Engineer: The target is an acyl carrier protein from Desulfovibrionaceae: MQQKTPEEFLQFLADVLMYDEAPLAMQEPFPALVFDSTGKLMLAAAVEQEYGFSLSLDDLVSCRTPGEVYELINKRA

The starting binder is a nanobody, numbered sequentially along its chain: QVQLVETGGGLVQPGGSLRLSCTASGFTFIIRAVTWYRQAPGKQRELVAVINLKFNVTNYTDSVRGRFTISRDNTKNMVYLQMNSLKPEDTAVYYCNVNRGDSWGQGTQVTVSS

A model of the two together, with the target as the first chain:
Amino acid sequence: MQQKTPEEFLQFLADVLMYDEAPLAMQEPFPALVFDSTGKLMLAAAVEQEYGFSLSLDDLVSCRTPGEVYELINKRA
Amino acid sequence: QVQLVETGGGLVQPGGSLRLSCTASGFTFIIRAVTWYRQAPGKQRELVAVINLKFNVTNYTDSVRGRFTISRDNTKNMVYLQMNSLKPEDTAVYYCNVNRGDSWGQGTQVTVSS
């Protein structure tokens, strides 16, 4: 699987989480209402489809920023 | 004004099946995701299943995984929740929600009892 650039990854997250009010940033915390339980379930499913491995809700609860999710995915790839 | 109508609930024995339907109207936006929630008396509303229609991916909370299936009928612009192997703990009013919005329908009652 080709690794996304940071910009491609931020757009992937925005699409998955349906967040288009402001650009996401790798080092800024997710907006709280965006990265709730529903958002985490959507993201876990999208990651499994895109990258072929499963993330748990526990994996995602430890992530506060898009950058932390990016690094988590890269460790598993 | 978004209108959501949930149908398909009913009384069923343990081990039985039901299929819920979600119909949305009264809007000009594109539906990008549908989420099912449920609420039992005296409990908080809890997440059940989600479908992201852009990526055509689904996910479920652990308590229903393997028993429930969320799906889409593109020709009728409807989303379904197929519930198999129903248990008494699935008893609740079931609600659908679109695009993680603030609009809610009346819900549909599911009762699993001998």
């Amino acid at each position: 699987m080709q690794q996304k650039t940071p910009e491609e990854f931020l757009q992937f997250l925005a699409d998955v989480l349906m967040y288009d009010e402001a650009p996401l940033a790798m080092q800024e915390p997710f907006p709280a209402l965006v990265f709730d339980s529903t958002g985490k379930l959507m993201l876990a499913a999208a990651v499994e489809q895109e990258y072929g491995f499963s993330l748990s809700l526990d994996d995602l609860v430890s992530c506060r920023t898009p950058g932390e999710v990016y690094e988590l995915i890269n460790k598993r790839a | 004004q978004v209108q959501l109508v949930e149908t398909g609930g009913g009384l069923v024995q343990p081990g039985g099946s039901l299929r819920l339907s979600c119909t949305a109207s009264g809007f000009t936006f594109i539906i990008r995701a549908v989420t099912w929630y449920r609420q039992a008396p005296g409990k908080q509303r809890e997440l059940v299943a989600v479908i992201n229609l852009k990526f055509n991916v689904t996910n479920y909370t652990d308590s229903v995984r393997g028993r429930f299936t969320i799906s889409r009928d593109n020709t009728k612009n409807m989303v379904y929740l197929q519930m198999n192997s129903l248990k008494p703990e699935d008893t609740a009013v079931y609600y659908c929600n679109v695009n993680r919005g603030d609009s809610w329908g009346q819900g549909t009652q599911v009762t699993v009892s001998s």

How does it sit?

Analyst: Its CDR2 lies against target helix residues including Asp15, Val16, Met42 and Ala45. CDR1 and CDR3 reach the target's loops around Met18 and Asp36, while framework Tyr37 and Leu47 meet target Thr38 and Leu41, respectively. All structures here are models, so every binding effect is a prediction, not a measurement.

Engineer: Take T35E with T58V. In CDR1, Thr35 grazes target Thr38 and Met42; in CDR2, Thr58 grazes target Ala45. Does the binder hold on any differently?

Analyst: Not really; predicted binding is about the same. Both new side chains remain marginal to the interface, which probably explains it. The starting design stays the incumbent, our best so far.

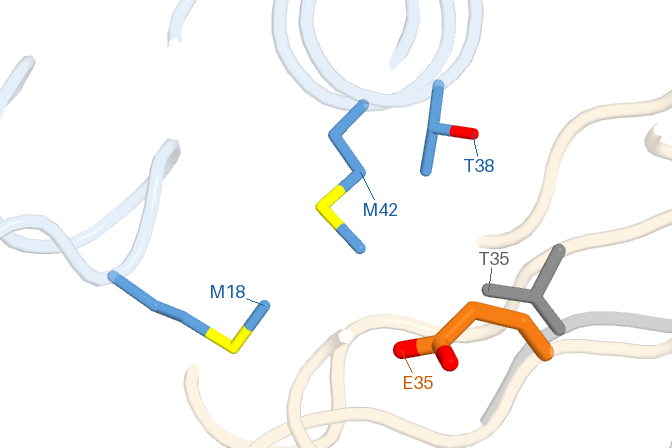
T35E near target Met18, Thr38 and Met42, with the old side chain gray, the new one orange and target residues blue. The close-ups each come from a single predicted structure, whose polar contacts are dashed; a bond that most other predictions lack is treated as absent in the text.

Engineer: Ile30 in CDR1 has no lasting target contact. Does I30R enhance affinity?

Analyst: No, computed affinity is comparable, so the incumbent stands. Arginine finds no partner either.

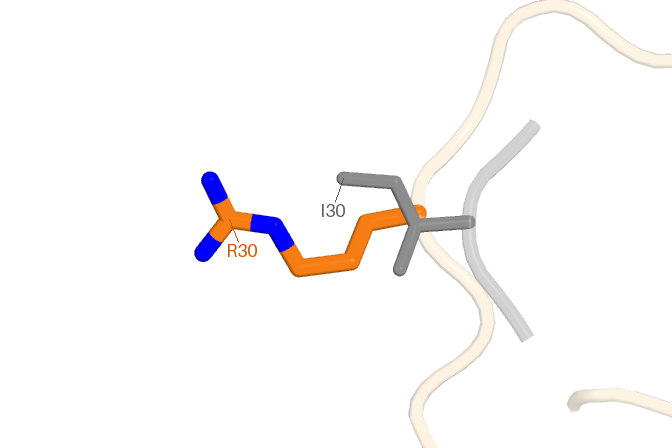
I30R, with no target residue near enough to draw.

Engineer: Lys54 in CDR2 packs against target Asp15 and forms a salt bridge with it. Would K54S disrupt binding?

Analyst: No, modelled binding looks undisturbed, and Lys54 stays. Serine loses the contact, so that bridge seems to contribute little.

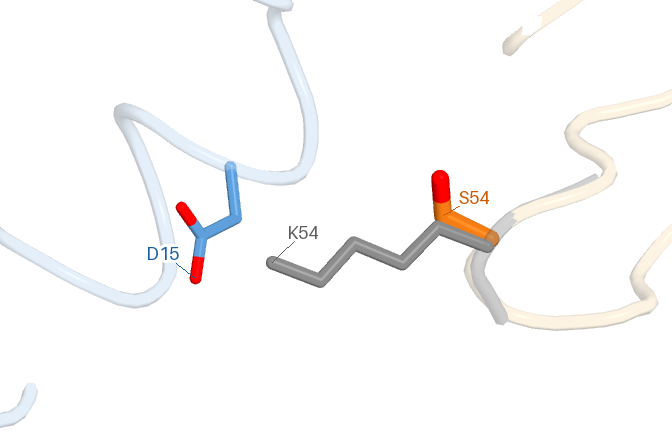
K54S beside target Asp15.

Engineer: Asn52 in CDR2 hydrogen-bonds to the backbone of target Val16. Does N52L bind more tightly or more loosely?

Analyst: More tightly, by prediction, and it becomes the incumbent. Leucine gives up the hydrogen bond and packs against target Met42, while binder Arg100 loses contact with target Thr38. Covering the greasy methionine is plausibly worth more than the polar bond.

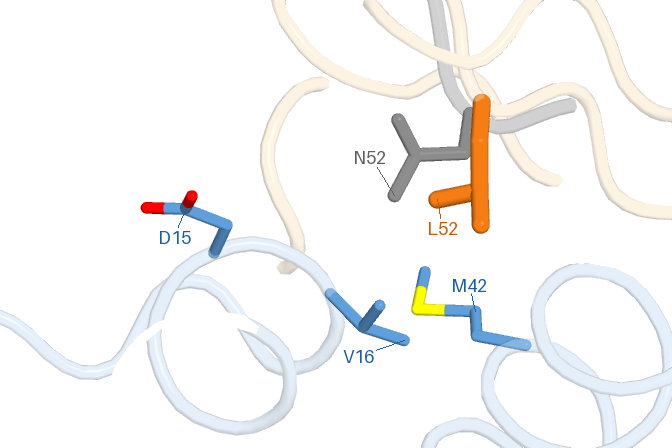
N52L among target Asp15, Val16 and Met42.

Engineer: Now R32Y with R100K. Arg32 in CDR1 rests on target Met18 and pairs with Asp20. Arg100 in CDR3 bridges to target Asp36, packs against Met18 and Met42, and hydrogen-bonds to the backbone of Leu17, Leu33 and Val34. Does the hold change?

Analyst: Yes, it is predicted to weaken greatly, so neither is kept. Tyr32 retains target Met18 but loses the Asp20 bridge. Lys100 keeps target Asp36 and touches Thr38, shedding arginine's other contacts. This step cannot separate the two effects.

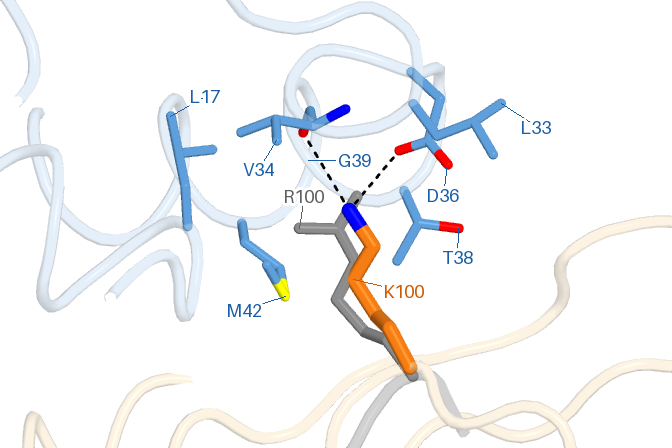
R100K with target Leu17, Leu33, Val34, Asp36, Thr38 and Met42.

Engineer: Back to Lys54 and its bridge to target Asp15. Does K54H improve affinity?

Analyst: No, it is expected to be comparable, and the incumbent stays. Histidine, like serine, makes no stable contact, again suggesting a dispensable bridge.

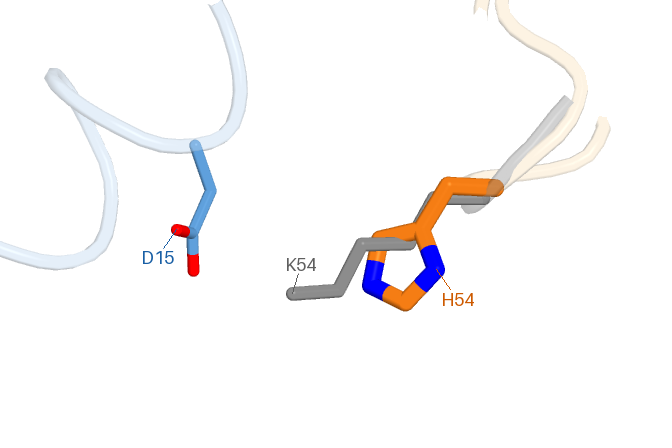
K54H beside target Asp15.

Engineer: Asn99 in CDR3 only brushes target Met18. Would N99M disrupt binding?

Analyst: Yes, severely in the model, so Asn99 stays. Methionine packs against target Leu17, Met18 and Met42. But neighboring binder Arg100 loses its Asp36 bridge and its bonds to the target's Leu33 and Val34 backbone, picking up the Met18 backbone instead. The added bulk seems to displace a more valuable neighbor.

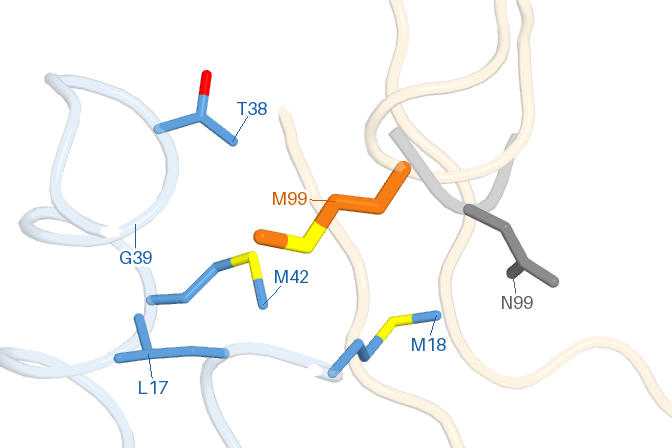
N99M among target Leu17, Met18, Thr38, Gly39 and Met42.

Engineer: R32W with K54F puts aromatics in place of the binder's bridges to target Asp20 and Asp15. Tighter or looser?

Analyst: Far looser, the prediction says, and the pair is dropped. The model finds no reliable placement, so there are no contacts to interpret. Losing both charges or adding bulk might be responsible.

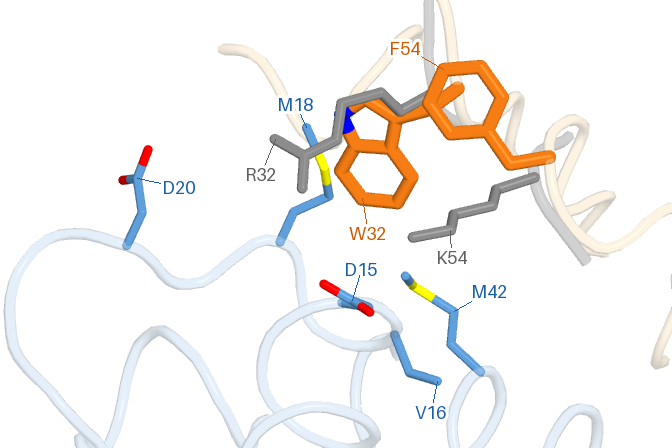
R32W and K54F near target Asp15, Val16, Met18, Asp20 and Met42.

Engineer: Try R32L with N59W. Arg32 meets target Met18 and Asp20; Asn59 in CDR2 packs against target Leu41 and Ala45 and hydrogen-bonds to the Leu41 backbone. Any difference in hold?

Analyst: Yes, the predicted hold weakens, and the incumbent remains. Both keep their packing but lose their polar bonds. Binder Val50 also leaves target Met42, and binder Phe55 and Arg100 each lose a hydrogen bond. Every Arg32 replacement has fared worse, which suggests its bridge matters, though none is tested alone.

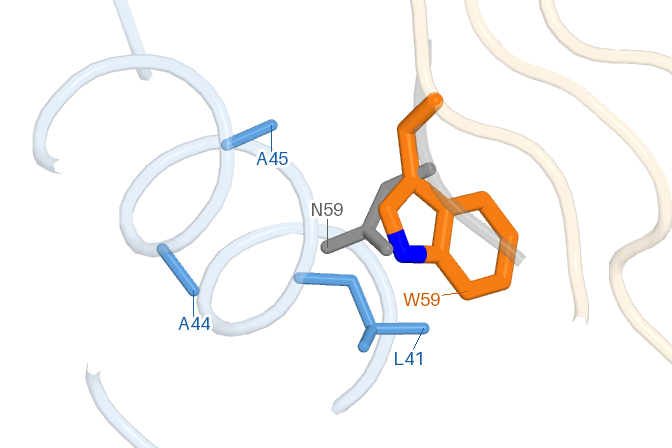
N59W against target Leu41, Ala44 and Ala45.

Engineer: Val57 in CDR2 lies against target Ala45 and Gln49. Does V57A enhance affinity?

Analyst: Yes, computed affinity improves, making this the incumbent. Alanine keeps both contacts, and perhaps a smaller group fits this helix more easily. The contacts don't explain the gain, since binder Ala33, Phe55 and Arg100 each lose an interaction.

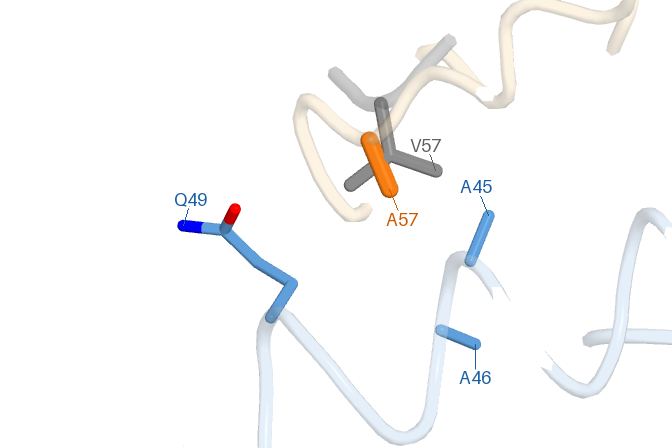
V57A against target Ala45, Ala46 and Gln49.

Engineer: Consider L52Y with N59W. Leu52 sits on target Met42, and Asn59 on target Leu41 and Ala45. Would that disrupt binding?

Analyst: Yes, predicted binding is badly disrupted, and neither is adopted. No trustworthy arrangement emerges. Two large rings may crowd the helix, but I can't apportion the blame.

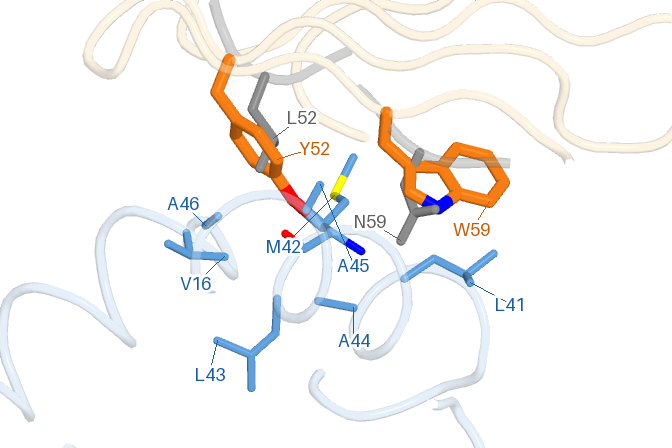
L52Y and N59W near target Val16, Leu41, Met42, Ala45 and Ala46.

Engineer: Ala33 in CDR1 now just skims target Met18 and Met42. Is A33D tighter or looser?

Analyst: Looser in the model, so Ala33 stays. Aspartate packs against both methionines, but they offer its charge no partner, and shielding it from water is probably costly.

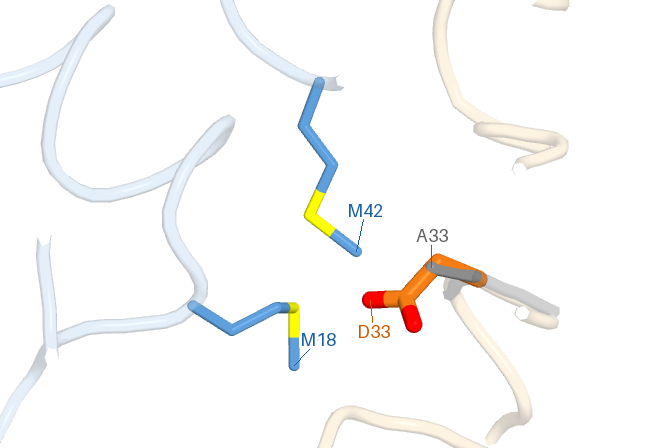
A33D beside target Met18 and Met42.

Engineer: Next, N59D with R100K. Asn59 still bonds to target Leu41 and packs on it and Ala45. Arg100 holds target Asp36, both methionines, and the Leu17 and Val34 backbone. Does the hold differ?

Analyst: Yes, it is predicted to hold better, and both substitutions enter the incumbent. Lys100 keeps the bridge and methionine packing, adds target Thr38, and bonds to the Leu33 and Val34 backbone. Binder Ala33 regains target Met18. Asp59 keeps its packing but loses the hydrogen bond and sits near the like-charged target Glu48. Neither substitution can take the credit alone. Still, lysine can evidently fit here, which casts suspicion on R32Y in the earlier pairing.

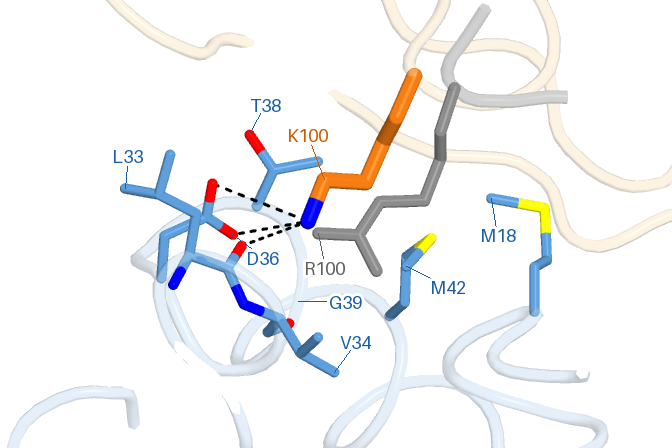
R100K among target Met18, Leu33, Val34, Asp36, Thr38 and Met42.

Engineer: Asn99 now packs against target Met18. Does N99Y enhance affinity?

Analyst: No, expected affinity is sharply diminished, and Asn99 stays. Tyrosine touches target Met18, Thr38, Gly39 and Met42, and hydrogen-bonds to Asp36 and the Val34 backbone. Meanwhile binder Lys100 loses its packing. As with methionine, a larger residue seems to compete with position 100, so extra contacts need not help.

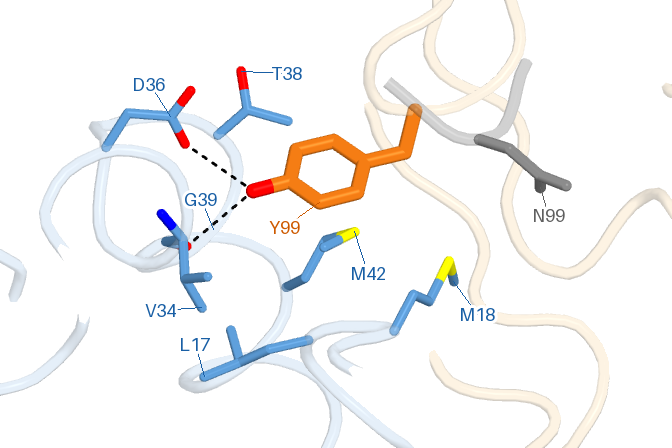
N99Y among target Met18, Val34, Asp36, Thr38, Gly39 and Met42.

Engineer: What about T35P with L52I? Thr35 grazes target Thr38, and Leu52 now packs against target Met42 and Ala46. Would binding be disrupted?

Analyst: Yes, heavily, according to the prediction, so the incumbent stands. Pro35 packs on target Thr38 and binder Ala33 gains Met42, but Ile52 loses Ala46. Proline may distort its strand, or isoleucine's branching may fit poorly; the pairing leaves that open.

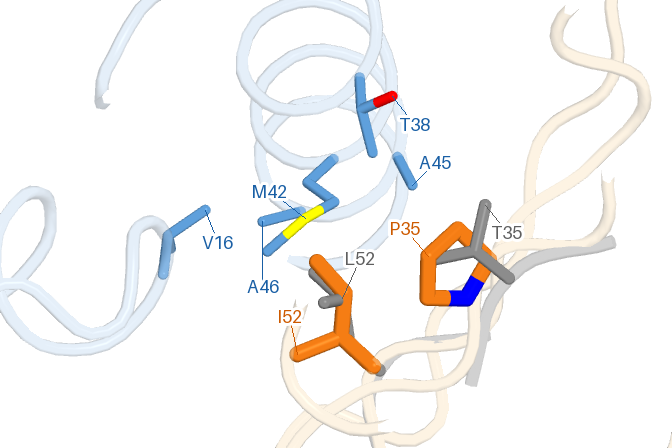
L52I and T35P near target Val16, Thr38, Met42, Ala45 and Ala46.

Engineer: Take V50E with N56S, both in CDR2. Val50 packs against target Leu41 and Met42, while Asn56 brushes target Gln49. Tighter or looser?

Analyst: Much looser by prediction, with no dependable binding geometry, and the pair is dropped. A charge against that hydrophobic patch is the likelier cause, though it isn't isolated.

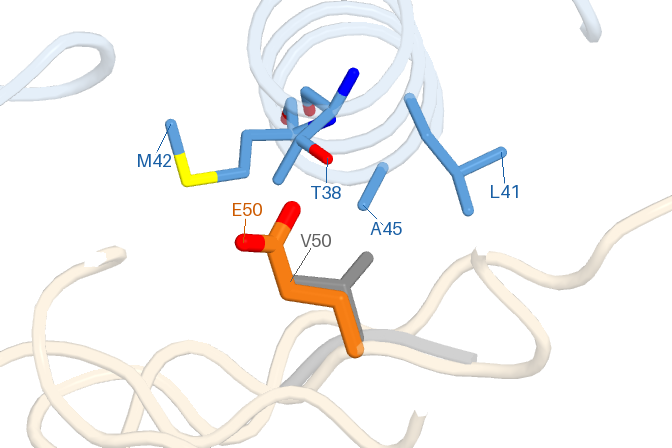
V50E laid onto the incumbent's pose, near target Thr38, Leu41, Met42 and Ala45.

Engineer: Which design is best overall?

Analyst: The one carrying N52L, V57A, N59D and R100K. It is predicted to bind far better than the start, with a confidently modelled interface: QVQLVETGGGLVQPGGSLRLSCTASGFTFIIRAVTWYRQAPGKQRELVAVILLKFNATDYTDSVRGRFTISRDNTKNMVYLQMNSLKPEDTAVYYCNVNKGDSWGQGTQVTVSS

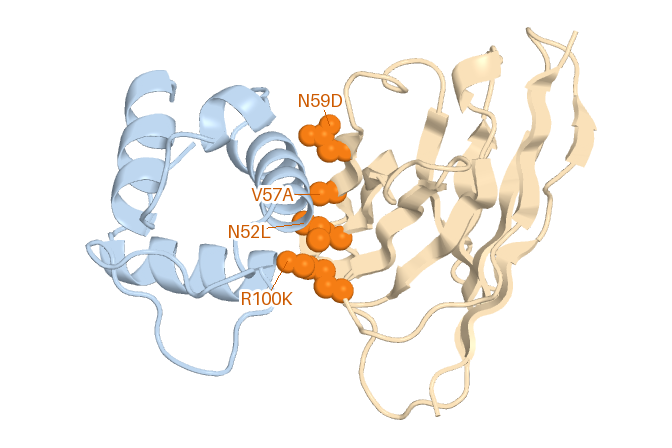
The final complex, with the target pale blue, the binder pale orange and the changed side chains as orange spheres.

Engineer: What does this target want from a binder?

Analyst: The predictions favor nonpolar cover for target Met18, Leu41, Met42 and Ala46, supplied by binder Ala33, Val50 and Leu52, and a small residue at binder position 57. Binder Tyr37, Leu47 and Phe55 also make contacts, but their importance is untested.

They favor positive charges facing the target's acidic loop residues: binder Arg32 at Asp20, and Lys100 at Asp36 and the nearby backbone. Lys100 has support only together with Asp59. The charge at binder position 54 looks optional.

They disfavor bulk at binder position 99 and an acid at 33. Less certainly, because these come in pairs, they argue against an acid at 50, large rings at 52 or 59, and T35P with L52I.